# Side-chain substitutions in a minibinder against an AbiEii/AbiGii family protein

## The starting design and its site

The starting design was a 63-residue minibinder that lay against a strand of its target, a nucleotidyl transferase AbiEii/AbiGii toxin family protein from Ignavibacteria. All structures and outcomes here came from computation, not from experiment.

Target sequence: MEDLFSKFLELTKELKNQQVEYVLIGGMAINLHGFARNTEDIDLFVQPDELNIEKLRTALFNVFHDEQLEEITINELEKYSVIRYGSEFGFFIDLITRIGEKFNYEDLRWNEMKIDDCVIRVADVETLYKLKEKTYREIDAMDLRFLQMKMKNKND

Starting binder: MKYAVEAVIKKKDPNRPYPLLYFYGLNEIYDSLDDVLKVVKKGIKEYKEYGSNYELEITIEEV

The predicted pose of the binder on its target:
């Protein structure tokens, strides 16, 4: 956990330094909204254009120094639902440019969150709910309950 | 009937314990077996382009 979060913050600093267009989604985003549960993934929804993917590769390489990251191209990201990089630090980086036929980068709403000296683009609660609402996994059901309650309390 | 299907392609390299994984269908639910078969056929076509150093794993679950 501590190694994951420390490495996560290092990654987000580098994503900002390289001006990568991304939105944090998934379990880490839900954690940052206040639902403390274990996650082994960093899920990044990235803008699918060639310049942005070049910046993404640079940011990832500067953090992980792994030559296989050069294999991450716009063509591969558009071909697959997810490209997963398993880091030597025991967690996964999932790279996503679309979810089904329903969600593209432009459909995501996000806010910047400041954590320590890092500024992170985090999907808002409503976006996270929409991304998860048609799911079949038990952990996703718990996430959905949290998000639904968060949306109600925000409007109160 | 609804189905979850995912196809994963990865490189078989004993010197790379953390290969890139390429997923089709992850986080998607399909309404018919015909749609599931389309995902399977696509995964197999793409897998054949990668050669013998890669493996394909396909998981189908009725949900």

The binder's second strand paired with the target through backbone hydrogen bonds, joining binder L21 to target R84 and binder F23 to target S81 and V82. At one end, a binder loop approached target Q68 and E88. At the other, the binder's helix faced target E76, K79 and Y80. Each variant was built on, and compared with, the best design up to that point, called the baseline. All substitutions refer to the binder.

## The helix and the loops flanking the paired strand

Y50K replaced a helix tyrosine that hydrogen-bonded to target E76 and Y80 and rested against Y80. The modelled interaction got stronger, and this variant became the baseline. The lysine formed a salt bridge with E76 while still touching Y80, probably because its long chain could supply both a positive charge and a nonpolar surface.

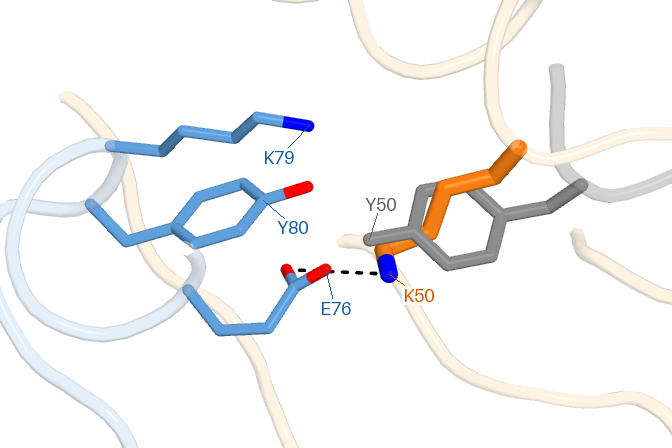
Y50K beside target E76, K79 and Y80, with the old side chain in gray, the new one in orange and target residues in blue. The close-ups each come from a single predicted structure, whose polar contacts are dashed; the description keeps to bonds found in a majority of the models.

R16M and L26D altered the flanking loops, where R16 had engaged target Q68 and formed a salt bridge with E71, and L26 had touched target V82. Predicted binding was stronger, and both were carried forward. M16 lay against target E88, while D26 only grazed S81. Binder K11 now reached target Q68 and E71, and binder I9 met Y80. This rearrangement may have outweighed the lost contacts, although the pair's contributions were not resolved.

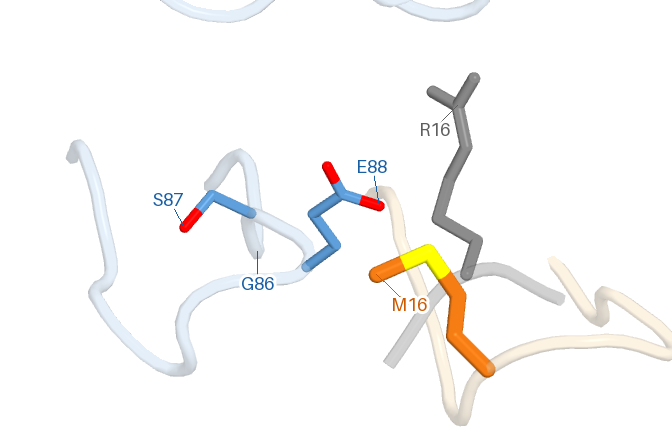
R16M near target G86, S87 and E88, with the old binder superimposed on the new pose.

## The paired strand and its surroundings

V8A, P17T and L21V were combined next. V8, in the first strand, and P17, in the loop, had no stable target contacts, whereas L21 had both backbone and side-chain contact with target R84. The set was expected to reduce affinity. V21 kept only the backbone bond, and binder I9 and K11 lost contacts. Responsibility could not be assigned from this variant alone.

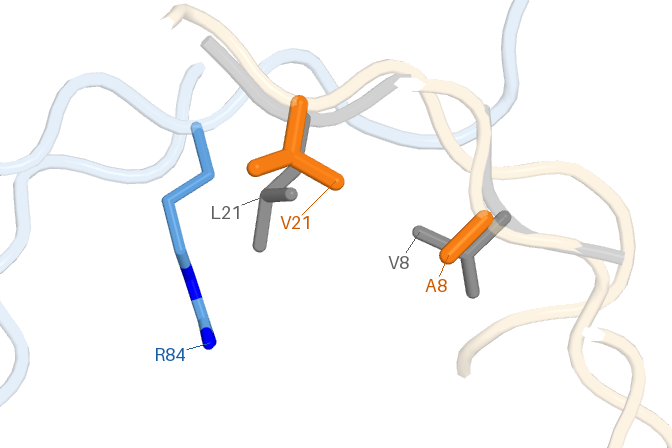
L21V and V8A, shown with target R84.

In the variant carrying M16R, P19D and Y22K, the outgoing M16 had touched target E88. Loop residue P19 had rested on target Q68 and bonded to the G86 backbone, and strand residue Y22 had hydrogen-bonded to target E71 and lain against Y80 and I83. The modelled interaction got weaker. R16 formed a salt bridge with target D66, but the pose shifted: K22 paired with target R84, and binder L20 left E71, I72 and Y85. The displaced strand probably fitted less well.

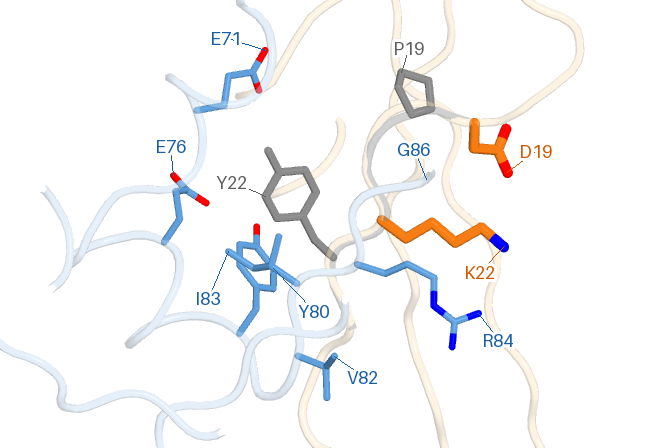
Y22K and P19D among target E71, Y80, I83, R84 and G86.

M16R alone again removed the methionine beside target E88. It was predicted to be damaging, even though the arginine bonded to target D66 and Q68. Binder I9 and K11 lost contacts, suggesting that methionine suited the surrounding arrangement better than an arginine competing for Q68.

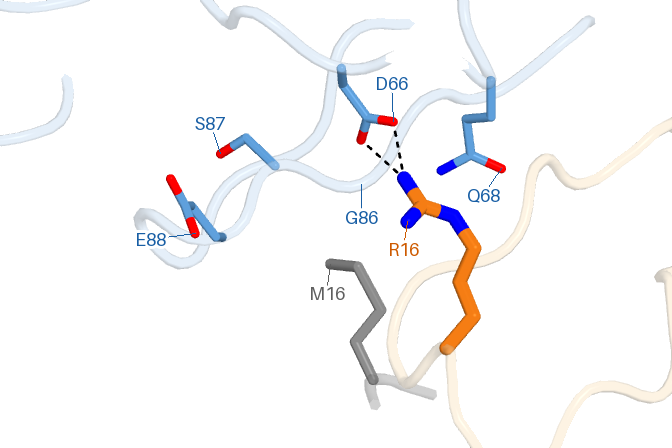
M16R with target D66, Q68 and E88.

L20V, L21D and Y54F changed the leucine nestled among target Q68, E71, I72 and Y85, the leucine on target R84, and a third-strand tyrosine hydrogen-bonded to target E71. Predicted binding was much weaker. V20 reached only Q68, D21 kept its backbone bond but made no salt bridge with R84, and F54 lacked the hydroxyl needed to bond to E71. Poorer filling and the missing hydrogen bond were both plausible causes.

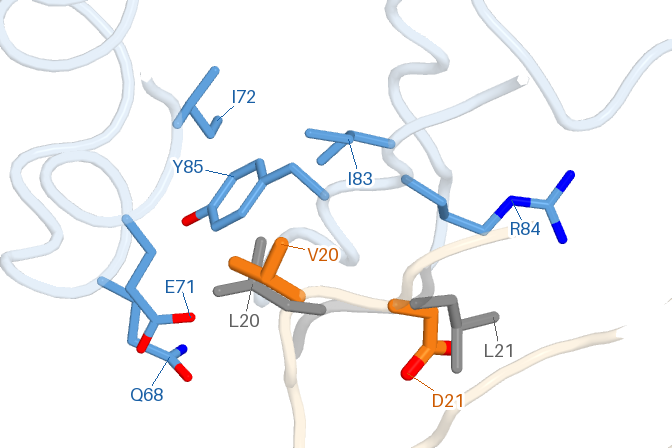
L20V and L21D facing target Q68, E71, I72, R84 and Y85.

P19S, F23K and Y54R replaced the proline on target Q68, the strand phenylalanine covering target V82 and R84, and the tyrosine bonded to target E71. Together they were expected to hurt badly. R54 gained a salt bridge with E71, but S19 lost the Q68 contact and K23 placed a positive charge near R84. Repulsion and lost packing may have overwhelmed the gain.

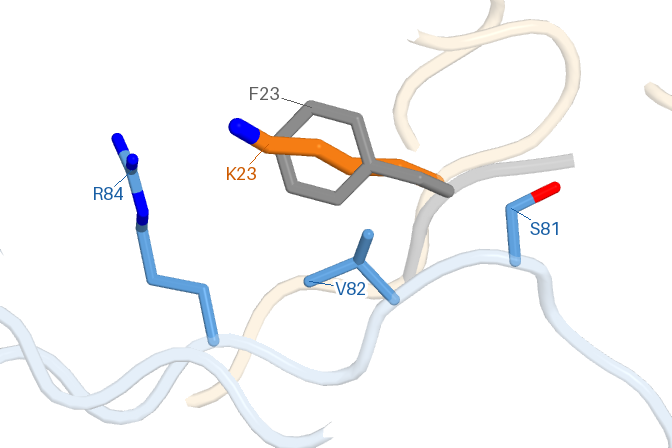
F23K next to target S81, V82 and R84.

## The first strand and the loops

I9K, D13Q and M16F affected residues that had, respectively, touched target Y80, hydrogen-bonded to Q68 and rested on E88. The modelled interaction got far weaker. K9 added a hydrogen bond to Y80, but Q13 made no lasting contact and F16 settled on Q68. Binder K11 lost its bond to Q68, and binder P19 left both Q68 and G86, which suggested a disturbed loop.

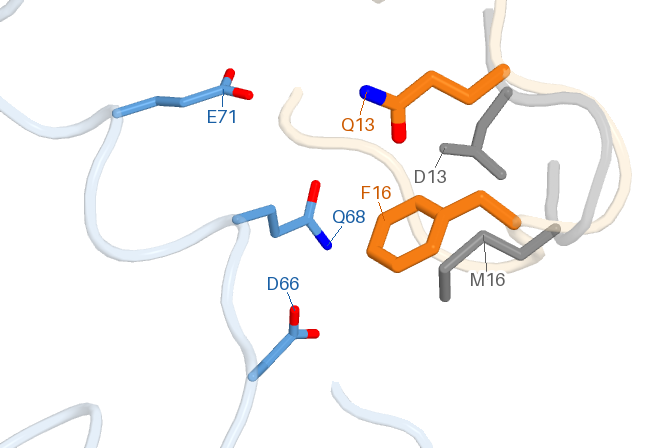
M16F and D13Q near target D66, Q68 and E71, with the old binder superimposed on the new pose.

N27D introduced a charge at a loop position with no consistent target contact. Predicted binding was essentially unchanged, and the baseline was kept. The aspartate also found no partner, although binder D26 and E46 gained hydrogen bonds to target S81 and Y80, respectively.

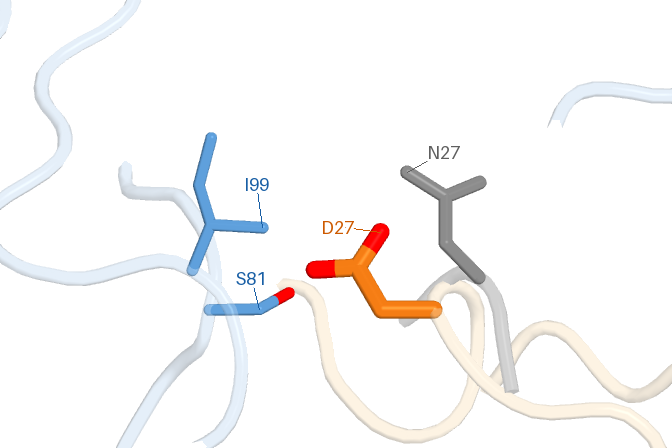
N27D in the vicinity of target S81 and I99.

## Around target Y80 and along the strands

Y22L and E46Q replaced the tyrosine spanning target E71, Y80 and I83 and the helix glutamate that formed a salt bridge with target K79. The pair was expected to reduce affinity. Both new side chains preserved packing, but the E71 hydrogen bond and the salt bridge disappeared, and binder Y24 left Y80. Packing alone was apparently insufficient.

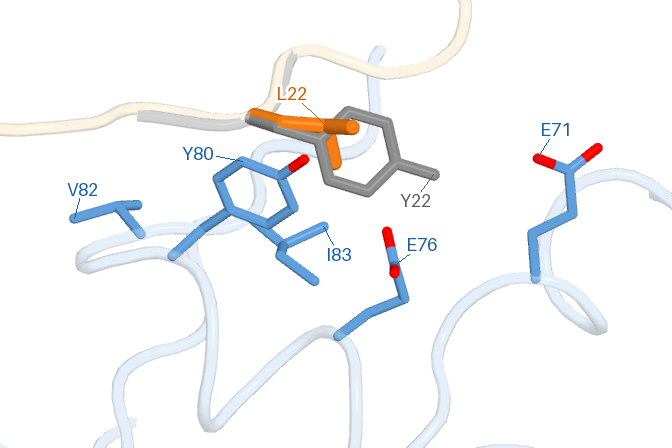
Y22L with target E71, Y80 and I83.

V8A by itself shortened a first-strand side chain that had no regular contact with the target. It was predicted to be severely damaging. The alanine made no contact either, while binder I9 and K11 lost theirs. The contacts did not fully explain so large an effect, but valine favors strand structure and may have supported the binder's fold.

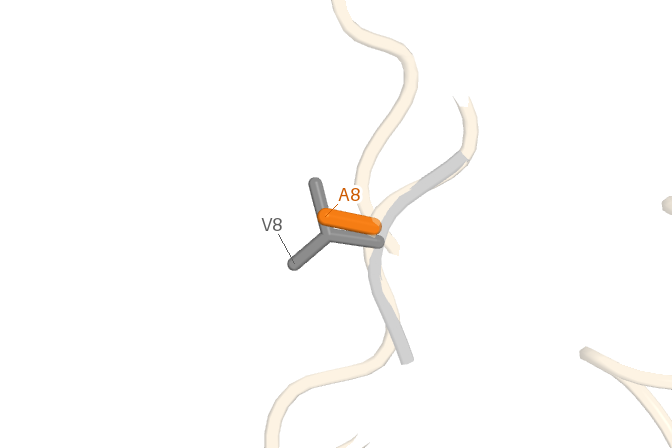
V8A, with no target residue close enough to be drawn.

L20E, Y22E and Y24N made one face of the paired strand polar. L20 had contacted target Q68, E71, I72 and Y85, Y22 had contacted E71, Y80 and I83, and Y24 had touched Y80. Predicted binding was weaker. The strand slipped by one residue, so that E20 paired with target G86, E22 with R84, and N24 with S81 and V82. The original large side chains had probably helped set the register.

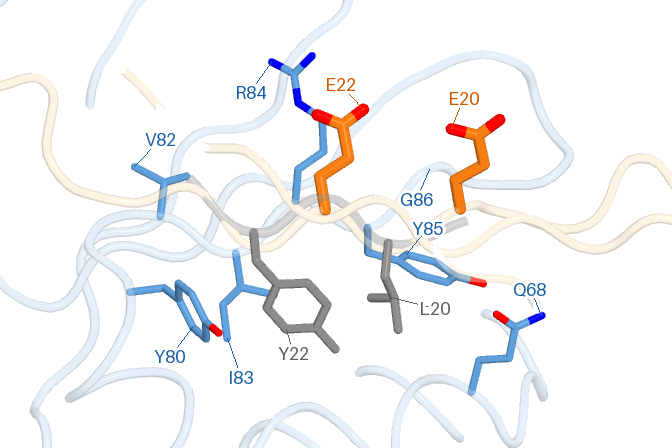
L20E and Y22E along target Q68, Y80, I83, R84, Y85 and G86.

E46W exchanged the salt-bridge partner of target K79 for a bulky aromatic residue. The modelled interaction got weaker. The tryptophan lay against K79 and Y80, but this evidently did not compensate for the missing charge. Binder K11 and D13 also lost their bonds to target Q68.

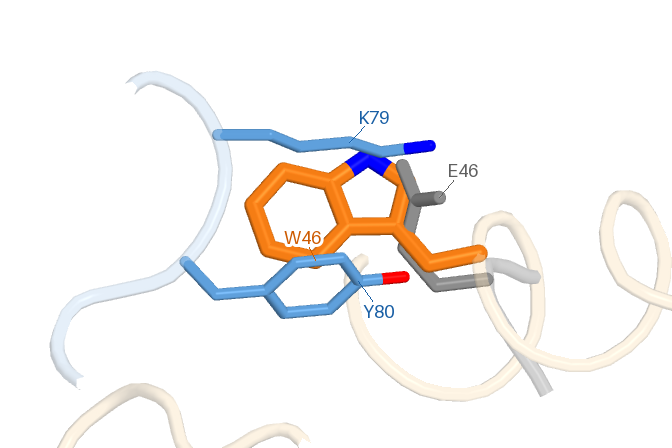
E46W beside target K79 and Y80.

F23I removed the ring covering target V82 and R84. It was predicted to be tolerated, with no clear gain, so it was not adopted. Isoleucine maintained the strand pairing and touched both residues, suggesting that a hydrophobic side chain sufficed. Binder I9 and K11 lost contacts here too, so such losses did not always carry a cost.

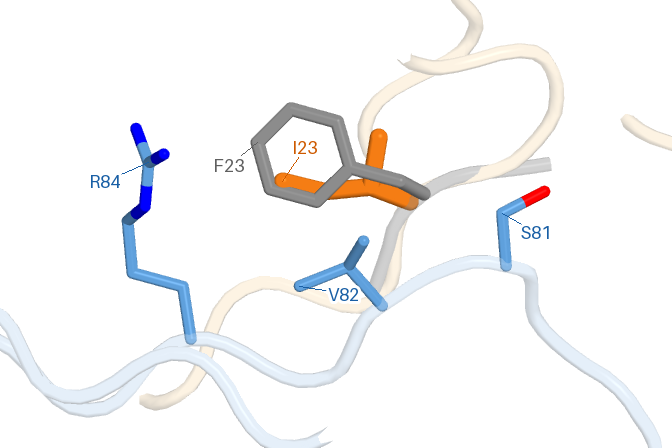
F23I against target S81, V82 and R84.

Y22M and K50L replaced the tyrosine contacting target E71, Y80 and I83 and the lysine contacting target E76 and Y80. A large drop in affinity was expected. M22 retained only Y80, which L50 scarcely reached. The likely cost was the loss of polar partners for both glutamates, together with reduced packing.

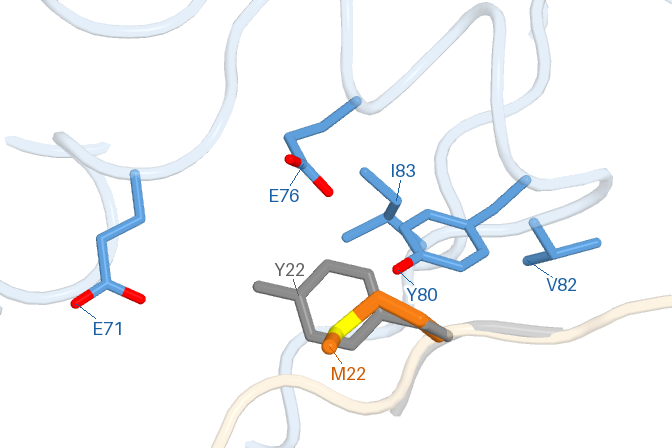
Y22M among target E71, E76, Y80 and I83.

## The two ends of the paired strand

P19D was tested alone, replacing the proline that rested on target Q68 and bonded to the G86 backbone. Predicted binding was much weaker. The backbone bond survived, but the Q68 contact did not, and binder D13 also lost its bond to Q68. Proline's rigid ring may have held the loop in a suitable shape.

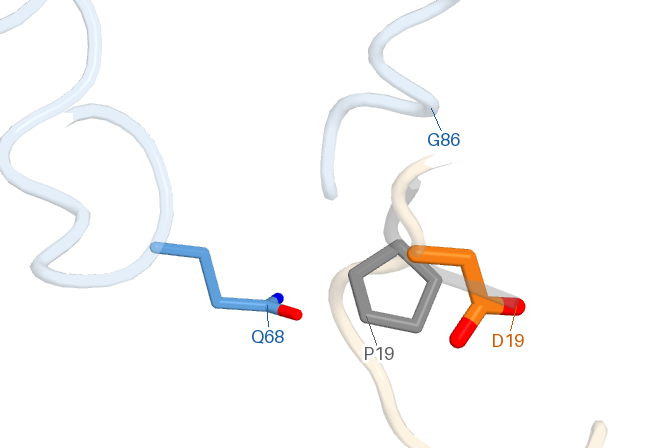
P19D with target Q68 and G86.

F23H, D26E and Y54E changed the phenylalanine on target V82 and R84, the aspartate grazing target S81, and the tyrosine bonded to target E71. The combination was predicted to be highly damaging. E26 gained contacts with S81 and V82, but H23 no longer covered R84, and E54 made no stable contact. A glutamate was probably a poor neighbor for E71, though its effect was not isolated.

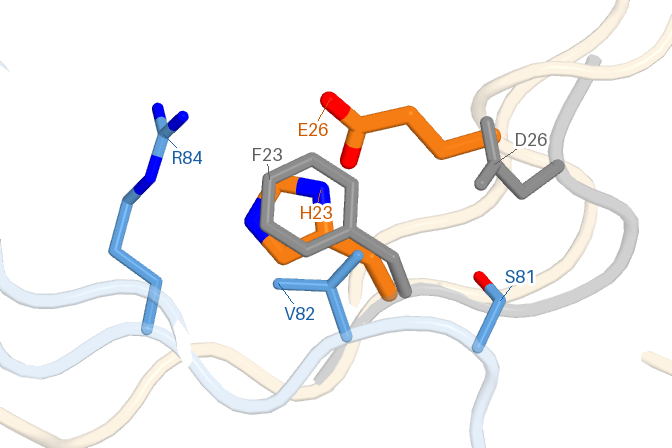
F23H and D26E near target S81, V82 and R84.

L21V, Y24M and N27D replaced the leucine on target R84, the tyrosine on target Y80 and the loop asparagine that lacked a partner. The set was expected to enhance affinity and became the baseline. V21 kept its backbone bond, and M24 still touched Y80. D27 now rested on target S81 and hydrogen-bonded to the G100 backbone, while binder D26 bonded to S81. Since N27D alone had been neutral, the gain probably depended on one or both strand substitutions, perhaps through better seating of the loop.

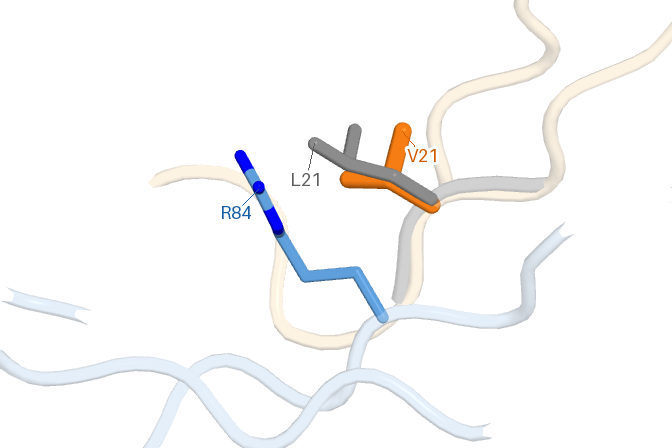
L21V next to target R84.

## The resulting design

This was the best design overall, carrying R16M, L21V, Y24M, L26D, N27D and Y50K. Its predicted binding was much stronger than that of the starting design, and its interface was modelled with confidence.

Final binder: MKYAVEAVIKKKDPNMPYPLVYFMGDDEIYDSLDDVLKVVKKGIKEYKEKGSNYELEITIEEV

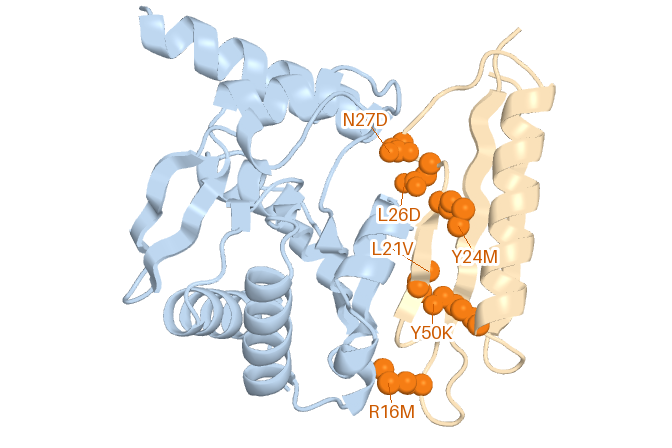
The whole final complex, with the target in pale blue, the binder in pale orange and side chains that differ from the start as orange spheres.

## What the target wants from a binder

The predictions favored a binder strand paired with target S81, V82, R84 and G86, entered through a proline at binder position 19. They favored leucine at 20 against target I72 and Y85, tyrosine at 22 reaching target E71, Y80 and I83, and a hydrophobic residue such as phenylalanine or isoleucine at 23 over target V82 and R84. Several of these preferences rested on combined substitutions.

Around that core, the models preferred complementary charges, with binder K50 facing target E76 and binder E46 facing target K79. Tyrosine at binder position 54 supplied a hydrogen bond to target E71, and methionine was preferred to arginine at 16. Valine at 21, methionine at 24 and aspartates at 26 and 27 were favored in combination.

The predictions argued against putting charges on the strand's packing positions, trading the helix salt bridges for hydrophobic bulk, or replacing binder P19 with aspartate. They also disfavored shrinking binder V8, even though it made no steady contact with the target.